# Nanobody variants against an FMN-dependent NADH:quinone oxidoreductase

The target was an FMN-dependent NADH:quinone oxidoreductase from the PVC group.

Target sequence: MNVLRVIANPKPVEQSASLKIEAAFMAALQQKHPDAQVTTINVFQDDVPQLDALLLPAFFGAPPANAEIERRRDRQRELLAMFLAADLVVIASPVWNFNGPPQLKAFIDAIMVAGKTFKYTANGPIGLVPEKKVVVCYASGMLYDHGQPPQQTLTPMLTTQLGFMGITNVTLIGAQGQGAGREKAAATLAAAIEKAQAAAAQF

Starting nanobody, numbered sequentially: QLQLVESGGGLVQAGGSMRLSCAASGSIASNTDGWHRQAPGKQRELVAAILDDDTTYDDSVKGRFTISRDNTKNTVYLQMNSLKVEDTAVYYCARFPPLPGGETYWGQGTQVTVSS

Predicted starting complex, target first:
Amino acid sequence: MNVLRVIANPKPVEQSASLKIEAAFMAALQQKHPDAQVTTINVFQDDVPQLDALLLPAFFGAPPANAEIERRRDRQRELLAMFLAADLVVIASPVWNFNGPPQLKAFIDAIMVAGKTFKYTANGPIGLVPEKKVVVCYASGMLYDHGQPPQQTLTPMLTTQLGFMGITNVTLIGAQGQGAGREKAAATLAAAIEKAQAAAAQF
Amino acid sequence: QLQLVESGGGLVQAGGSMRLSCAASGSIASNTDGWHRQAPGKQRELVAAILDDDTTYDDSVKGRFTISRDNTKNTVYLQMNSLKVEDTAVYYCARFPPLPGGETYWGQGTQVTVSS
Repeated sequence: MNVLRVIANPKPVEQSASLKIEAAFMAALQQKHPDAQVTTINVFQDDVPQLDALLLPAFFGAPPANAEIERRRDRQRELLAMFLAADLVVIASPVWNFNGPPQLKAFIDAIMVAGKTFKYTANGPIGLVPEKKVVVCYASGMLYDHGQPPQQTLTPMLTTQLGFMGITNVTLIGAQGQGAGREKAAATLAAAIEKAQAAAAQF
Repeated sequence: QLQLVESGGGLVQAGGSMRLSCAASGSIASNTDGWHRQAPGKQRELVAAILDDDTTYDDSVKGRFTISRDNTKNTVYLQMNSLKVEDTAVYYCARFPPLPGGETYWGQGTQVTVSS
């Protein structure tokens, strides 16, 4: 089993609910699968290129304007290869300003590639990687009610992007209310850790 | 500004062959090009698409039509063989956006008429 960890939280694990959830998932997963091959991308530590006016043409096949653009395009291709090689992708992210960090979006941009993760057909675009599984470990300061404002957009964004690539096996494990007092924060985190351990048994 | 210009359409007898060309001008990155057609009273439909060397075809044209691309000329081709009366349509070249949700660029269209 090839596992890709996408760490989208800059804090150390002892200060991050999303990283604690992800650590609990990974510990249980590796206990079940001691031979799992684990690759880690930390979007705050590793080079994850951002699309801009110069990189965008090169990302999609135009000759790079210079060596720096070529290096950035080659890094995007490396990130895509890591994603394509994974059977399971485990994402850890906070909710910042209703969504995820911009560095997580930069990783998503690197992997949504025509001919690799989706393609255009006579009946519209279709996903090319339906066999992949994704676990999202997230945390938020606020509690978000179903259908009531304010709403977070991290998990709808990810499920839309993953679904476009054909990925429907998406497990969402969230600890909301981390800013709602110590007792509430501890309770929602403990529940998310328990859910993460139970979810790991399904892989 | 990206512009797509089709050429090569016209009148042909059933069983005949025809080659359409689509020359692209302007500077926009795309790795997927396609040919669509619209018969009278019908919706526009994609009949062939090419991404690098990967090609896809609508079932109605598979084995008869071949899409190809010359990146040095920024030109995409549609070779149409064993033409049938039901292939009569306006044929449009398209360049799909490199990112999902972006804008598709269309040519003006070229008429292909297949007579029996």

All structures and outcomes here were computed from predicted interfaces, not measured.

## Trial 1: F96S/P98I

The CDR3 swaps F96S/P98I were disfavored by the calculation, leaving the starting nanobody as the incumbent. They removed an aromatic ring and a rigid proline, but neither design could be placed reliably on the target, so contacts could not explain the result.

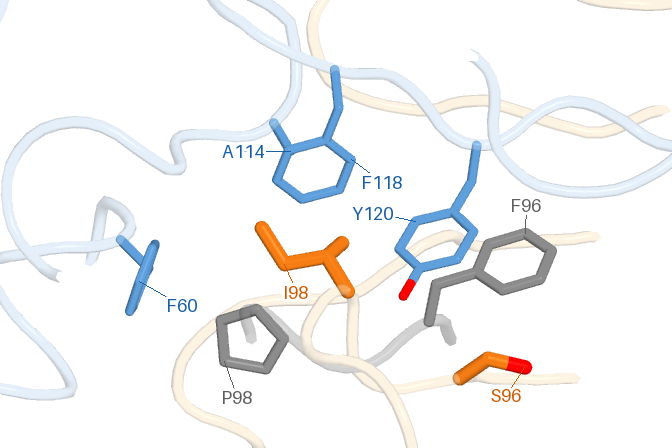
F96S/P98I near target F60, A114, F118 and Y120, with old side chains gray, new ones orange and target residues blue. Here and below, any dashes link polar atoms that lie close in one sampled model; a bond that most other predictions lack is treated as absent in the text.

## Trial 2: A49F/F96I

A49F/F96I underperformed in silico and was dropped. It added bulk in CDR2 and replaced a CDR3 ring with a branched aliphatic side chain. The binding mode remained uncertain, as did the cause.

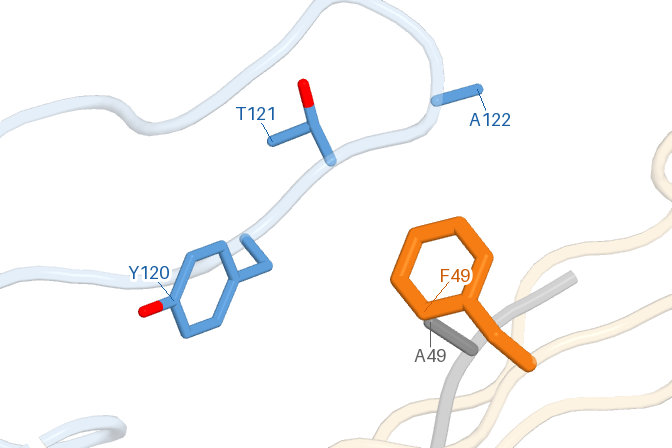
A49F near target Y120, T121 and A122.

## Trial 3: L99R

L99R, in CDR3, greatly improved predicted binding and became the incumbent. The complex now had a well-defined arrangement, in which the arginine hydrogen-bonded to the backbone of target F59, D109 and A110 and lay against F59, F60 and V113. Its long stem and donor-rich tip probably suited a site combining nonpolar surface with backbone carbonyls, to which a leucine side chain cannot hydrogen-bond.

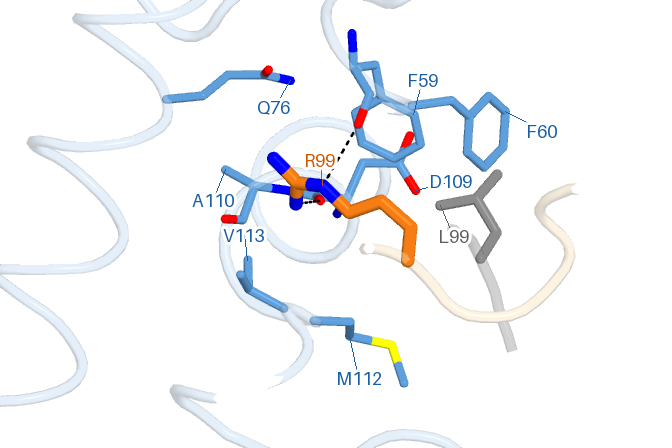
L99R among target F59, F60, D109, A110 and V113.

## Trial 4: P98A/P100L

The calculation strongly disfavored P98A/P100L, and both CDR3 prolines stayed. Binder P98 had rested on target F60 and shared a backbone hydrogen bond with A114, while binder P100 had nestled against target M112, F118 and F164. The variant had no reliable placement, suggesting that one or both rings helped shape the loop.

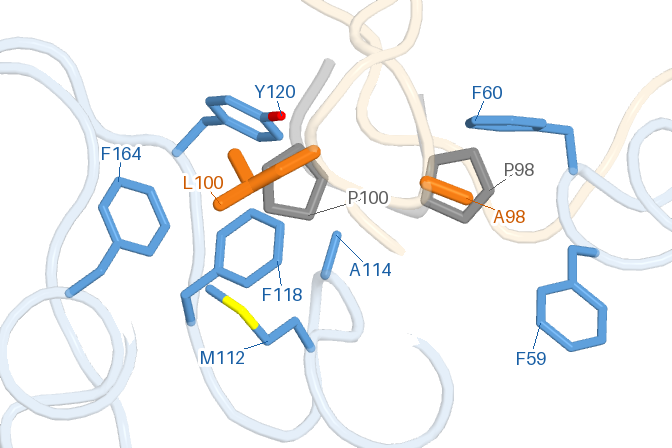
P98A/P100L with target F60, M112, A114, F118 and F164.

## Trial 5: T56D/F96L

T56D/F96L far outperformed the incumbent in silico and replaced it. In CDR2, T56 had only grazed target T121 and A122, whereas D56 sat against T121 and hydrogen-bonded to the A122 backbone, plausibly accepting from its amide. In CDR3, leucine preserved the contact with target Y120. Binder D58 also reached target A122, while binder A29 left target G61. Neither swap could be credited alone.

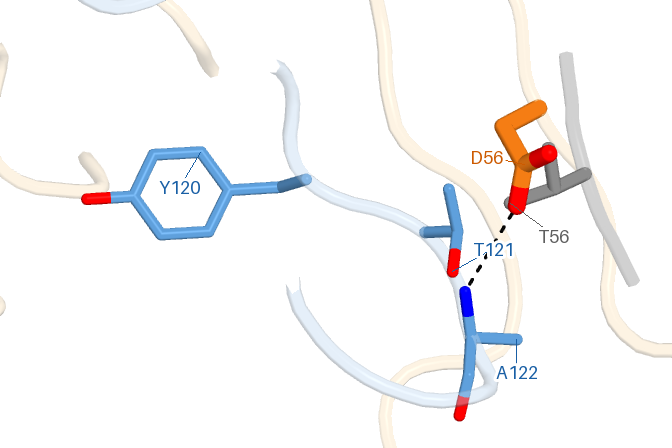
T56D beside target Y120, T121 and A122.

## Trial 6: S30G/D58L

Predicted binding improved with S30G/D58L, and both swaps were carried forward. CDR1 position 30 made no lasting contact in either form, while CDR2 position 58 met target A122 in both. Leucine may have suited the alanine methyl better than a charged aspartate did, though glycine could also have helped through loop shape.

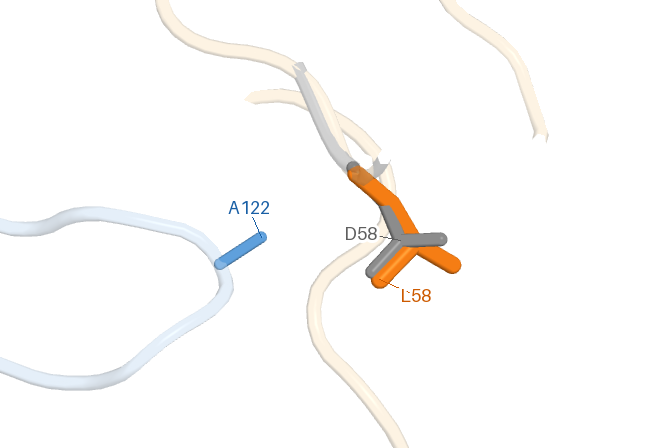
D58L beside target A122.

## Trial 7: L51K/R99Q

L51K/R99Q sharply reduced predicted binding and was discarded. In CDR2, K51 made fuller contact with target A114 and G115 than leucine had. Binder Q99, however, lost the arginine's hydrogen bonds and merely brushed target L56, F118 and Y120. Although polar, glutamine is shorter and uncharged, and probably could not stand in for arginine.

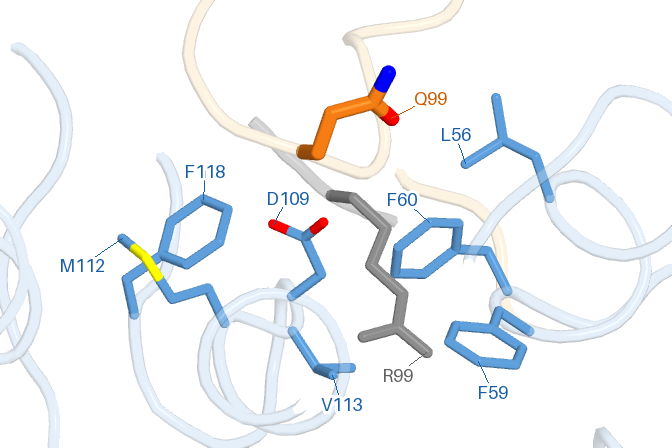
R99Q with target L56, F59, F60, D109 and F118.

## Trial 8: P100T

P100T was disfavored by the calculation, so proline remained. Threonine still touched target F118 and F164 but no longer M112, and binder L51 gained contact with target G115. A hydroxyl-bearing side chain seemed a poorer match for the hydrophobic patch than the proline ring.

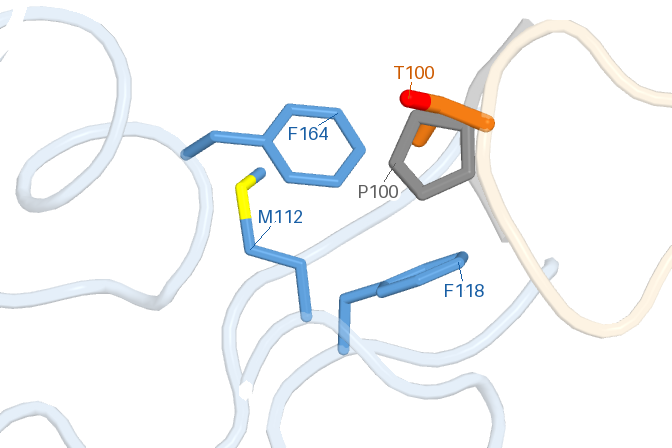
P100T against target M112, F118 and F164.

## Trial 9: D56K/L96V

D56K/L96V underperformed by a wide margin in silico, and the incumbent held. Binder D56 had bonded to the backbone of target A122, and binder L96 had leaned on target Y120, but the variant could not be positioned with confidence. Lysine's charged tip cannot accept a hydrogen bond and valine has less reach than leucine, so either swap might have contributed.

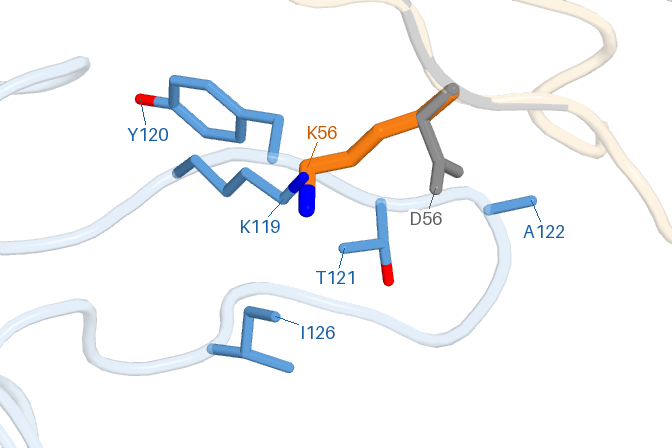
D56K laid onto the incumbent's pose, near target K119, Y120, T121 and A122.

## Trial 10: P100E

With P100E, predicted binding was greatly reduced, and the swap was rejected. Glutamate retained target F164 but lost M112 and F118. The penalty exceeded threonine's, consistent with a charge being harder than a hydroxyl to accommodate against nonpolar side chains.

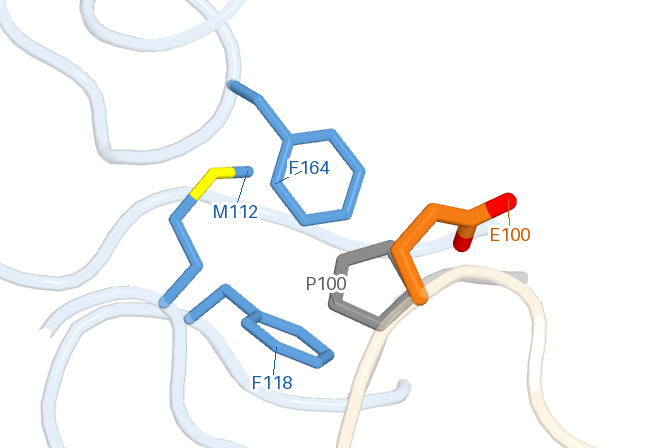
P100E against target M112, F118 and F164.

## Trial 11: D56W/L58M

The CDR2 pair D56W/L58M was heavily disfavored by the calculation and set aside. Tryptophan traded the aspartate's contacts at target T121 and A122 for packing against Y120 and a hydrogen bond to its backbone, while methionine scarcely reached A122. Binder L51 gained target G115, but binder T32 lost target Y120, and binder D54 lost its salt bridge to target K119. The bulky indole may have unsettled its neighbors.

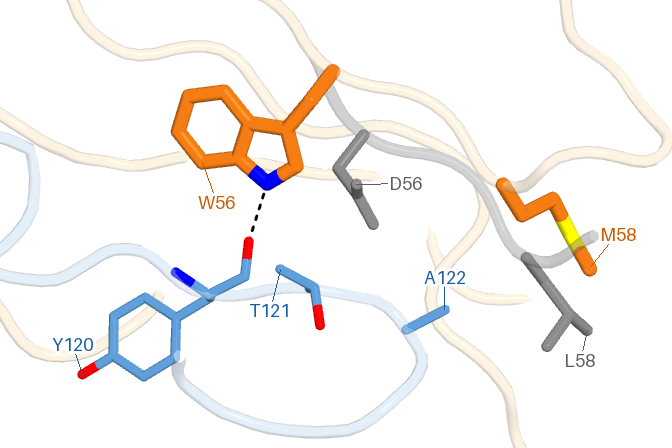
D56W/L58M beside target Y120, T121 and A122.

## Trial 12: D56R/G101A

D56R/G101A greatly underperformed in silico and was not kept. It removed the aspartate that bonded to target A122 and added a methyl to a CDR3 glycine that had skimmed target F60. No dependable binding mode emerged. As with D56K, charge reversal was a plausible cause, but the accompanying swap left this unresolved.

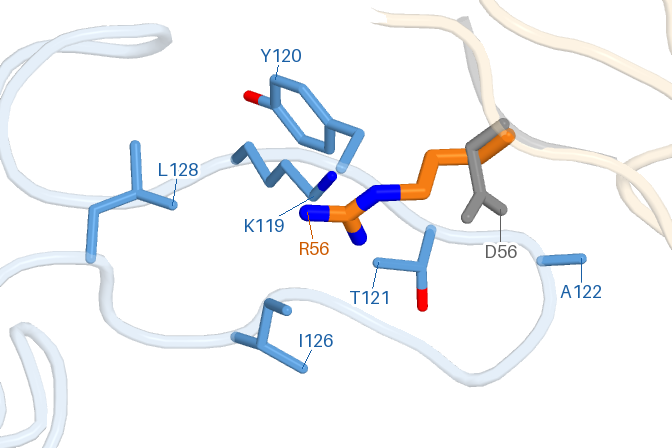
D56R laid onto the incumbent's pose, near target K119, Y120, T121 and A122.

## Trial 13: D56S/L58D

Predicted binding fell steeply with D56S/L58D, leaving the incumbent in place. Serine lost the hydrogen bond to target A122 and only lightly touched that stretch of chain. Binder D58 still contacted target A122, and binder L51 picked up target G115. Being small and polar was apparently not enough at position 56, although losing L58 may also have mattered.

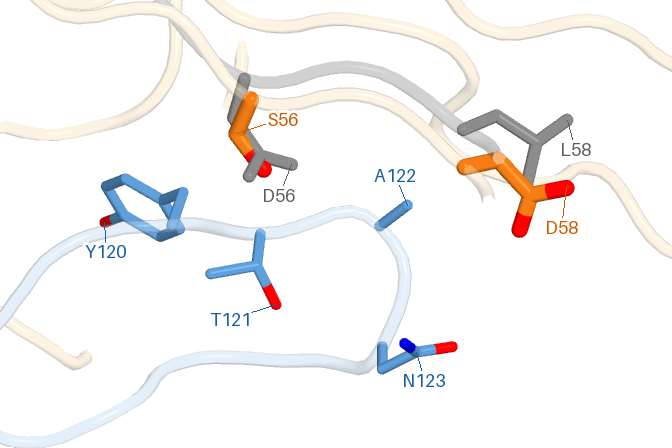
D56S/L58D beside target Y120, T121, A122 and N123.

## Trial 14: P98V/G102L

The calculation strongly disfavored the CDR3 swaps P98V/G102L, and neither was retained. Valine kept the backbone bond to target A114 but lay against F59 instead of F60. Binder L102 reached target L56, binder L51 met target G115, and binder R95 bonded to the target F60 backbone. Binder R99, however, lost its hydrogen bond to target F59 and its contact with F60, a disturbance that may have outweighed the additions.

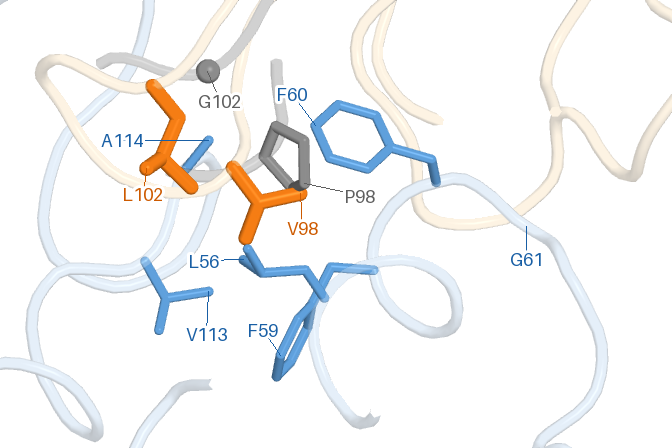
P98V/G102L with target L56, F59, F60 and A114.

## Trial 15: D54Y/L96R

D54Y/L96R reduced predicted binding severely and was dropped. In CDR2, tyrosine still touched target K119 but could not reproduce the aspartate's salt bridge. Binder R96 stayed against target Y120, bringing a charge where leucine had been nonpolar. The lost ion pair, the added charge or both could have been responsible.

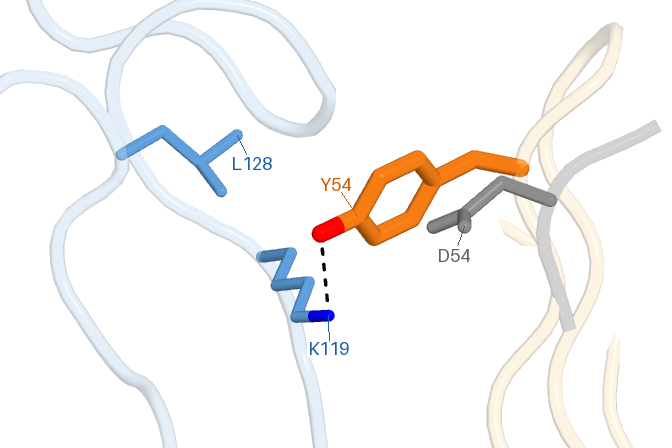
D54Y near target K119 and L128.

## Trial 16: L96F/R99L

L96F/R99L fell far short of the incumbent in silico. Phenylalanine maintained contact with target Y120, but leucine kept only target F60 and none of the arginine's hydrogen bonds. The nanobody shifted: its L51 met target A114, its P98 lost the backbone bond to that residue, and its P100 left target M112. Together with trial 3, this suggested that R99 anchored the loop.

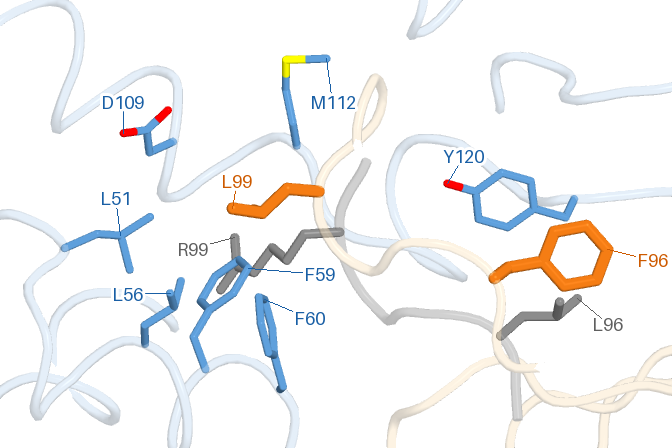
L96F/R99L with target F59, F60, D109, M112 and Y120.

## The final design

The best design came from trial 6. It carried S30G/T56D/D58L/F96L/L99R, had a confidently modelled interface and far outperformed the start in silico.

Final sequence: QLQLVESGGGLVQAGGSMRLSCAASGSIAGNTDGWHRQAPGKQRELVAAILDDDTDYLDSVKGRFTISRDNTKNTVYLQMNSLKVEDTAVYYCARLPPRPGGETYWGQGTQVTVSS

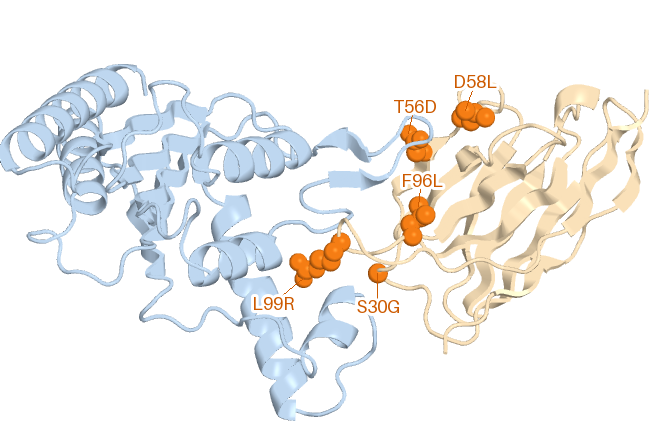
The final complex, with the target pale blue, the binder pale orange and side chains that differ from the start as orange spheres.

## What this target wants from a binder

In CDR3, the predictions favored arginine at 99, hydrogen-bonding to the backbone of target F59, D109 and A110. They favored prolines on either side, with binder P98 against target F60 and binder P100 on the hydrophobic patch of target M112, F118 and F164. Binder L96 and P97, joined by T32 from CDR1, supplied packing around target Y120.

In CDR2, the favored combination was aspartate at 54 for target K119, aspartate at 56 for the target A122 backbone, and leucine at 58 against A122, which the binder's framework L46 also touched. The preferences at 54, 56, 58, 96 and 98 rested on paired swaps, making them less certain than those at 99 and 100.

The calculations disfavored polar or acidic side chains at 100 and every variant that replaced R99, P98, D54 or D56. Extra contacts elsewhere did not make up for disturbing these positions in predicted binding.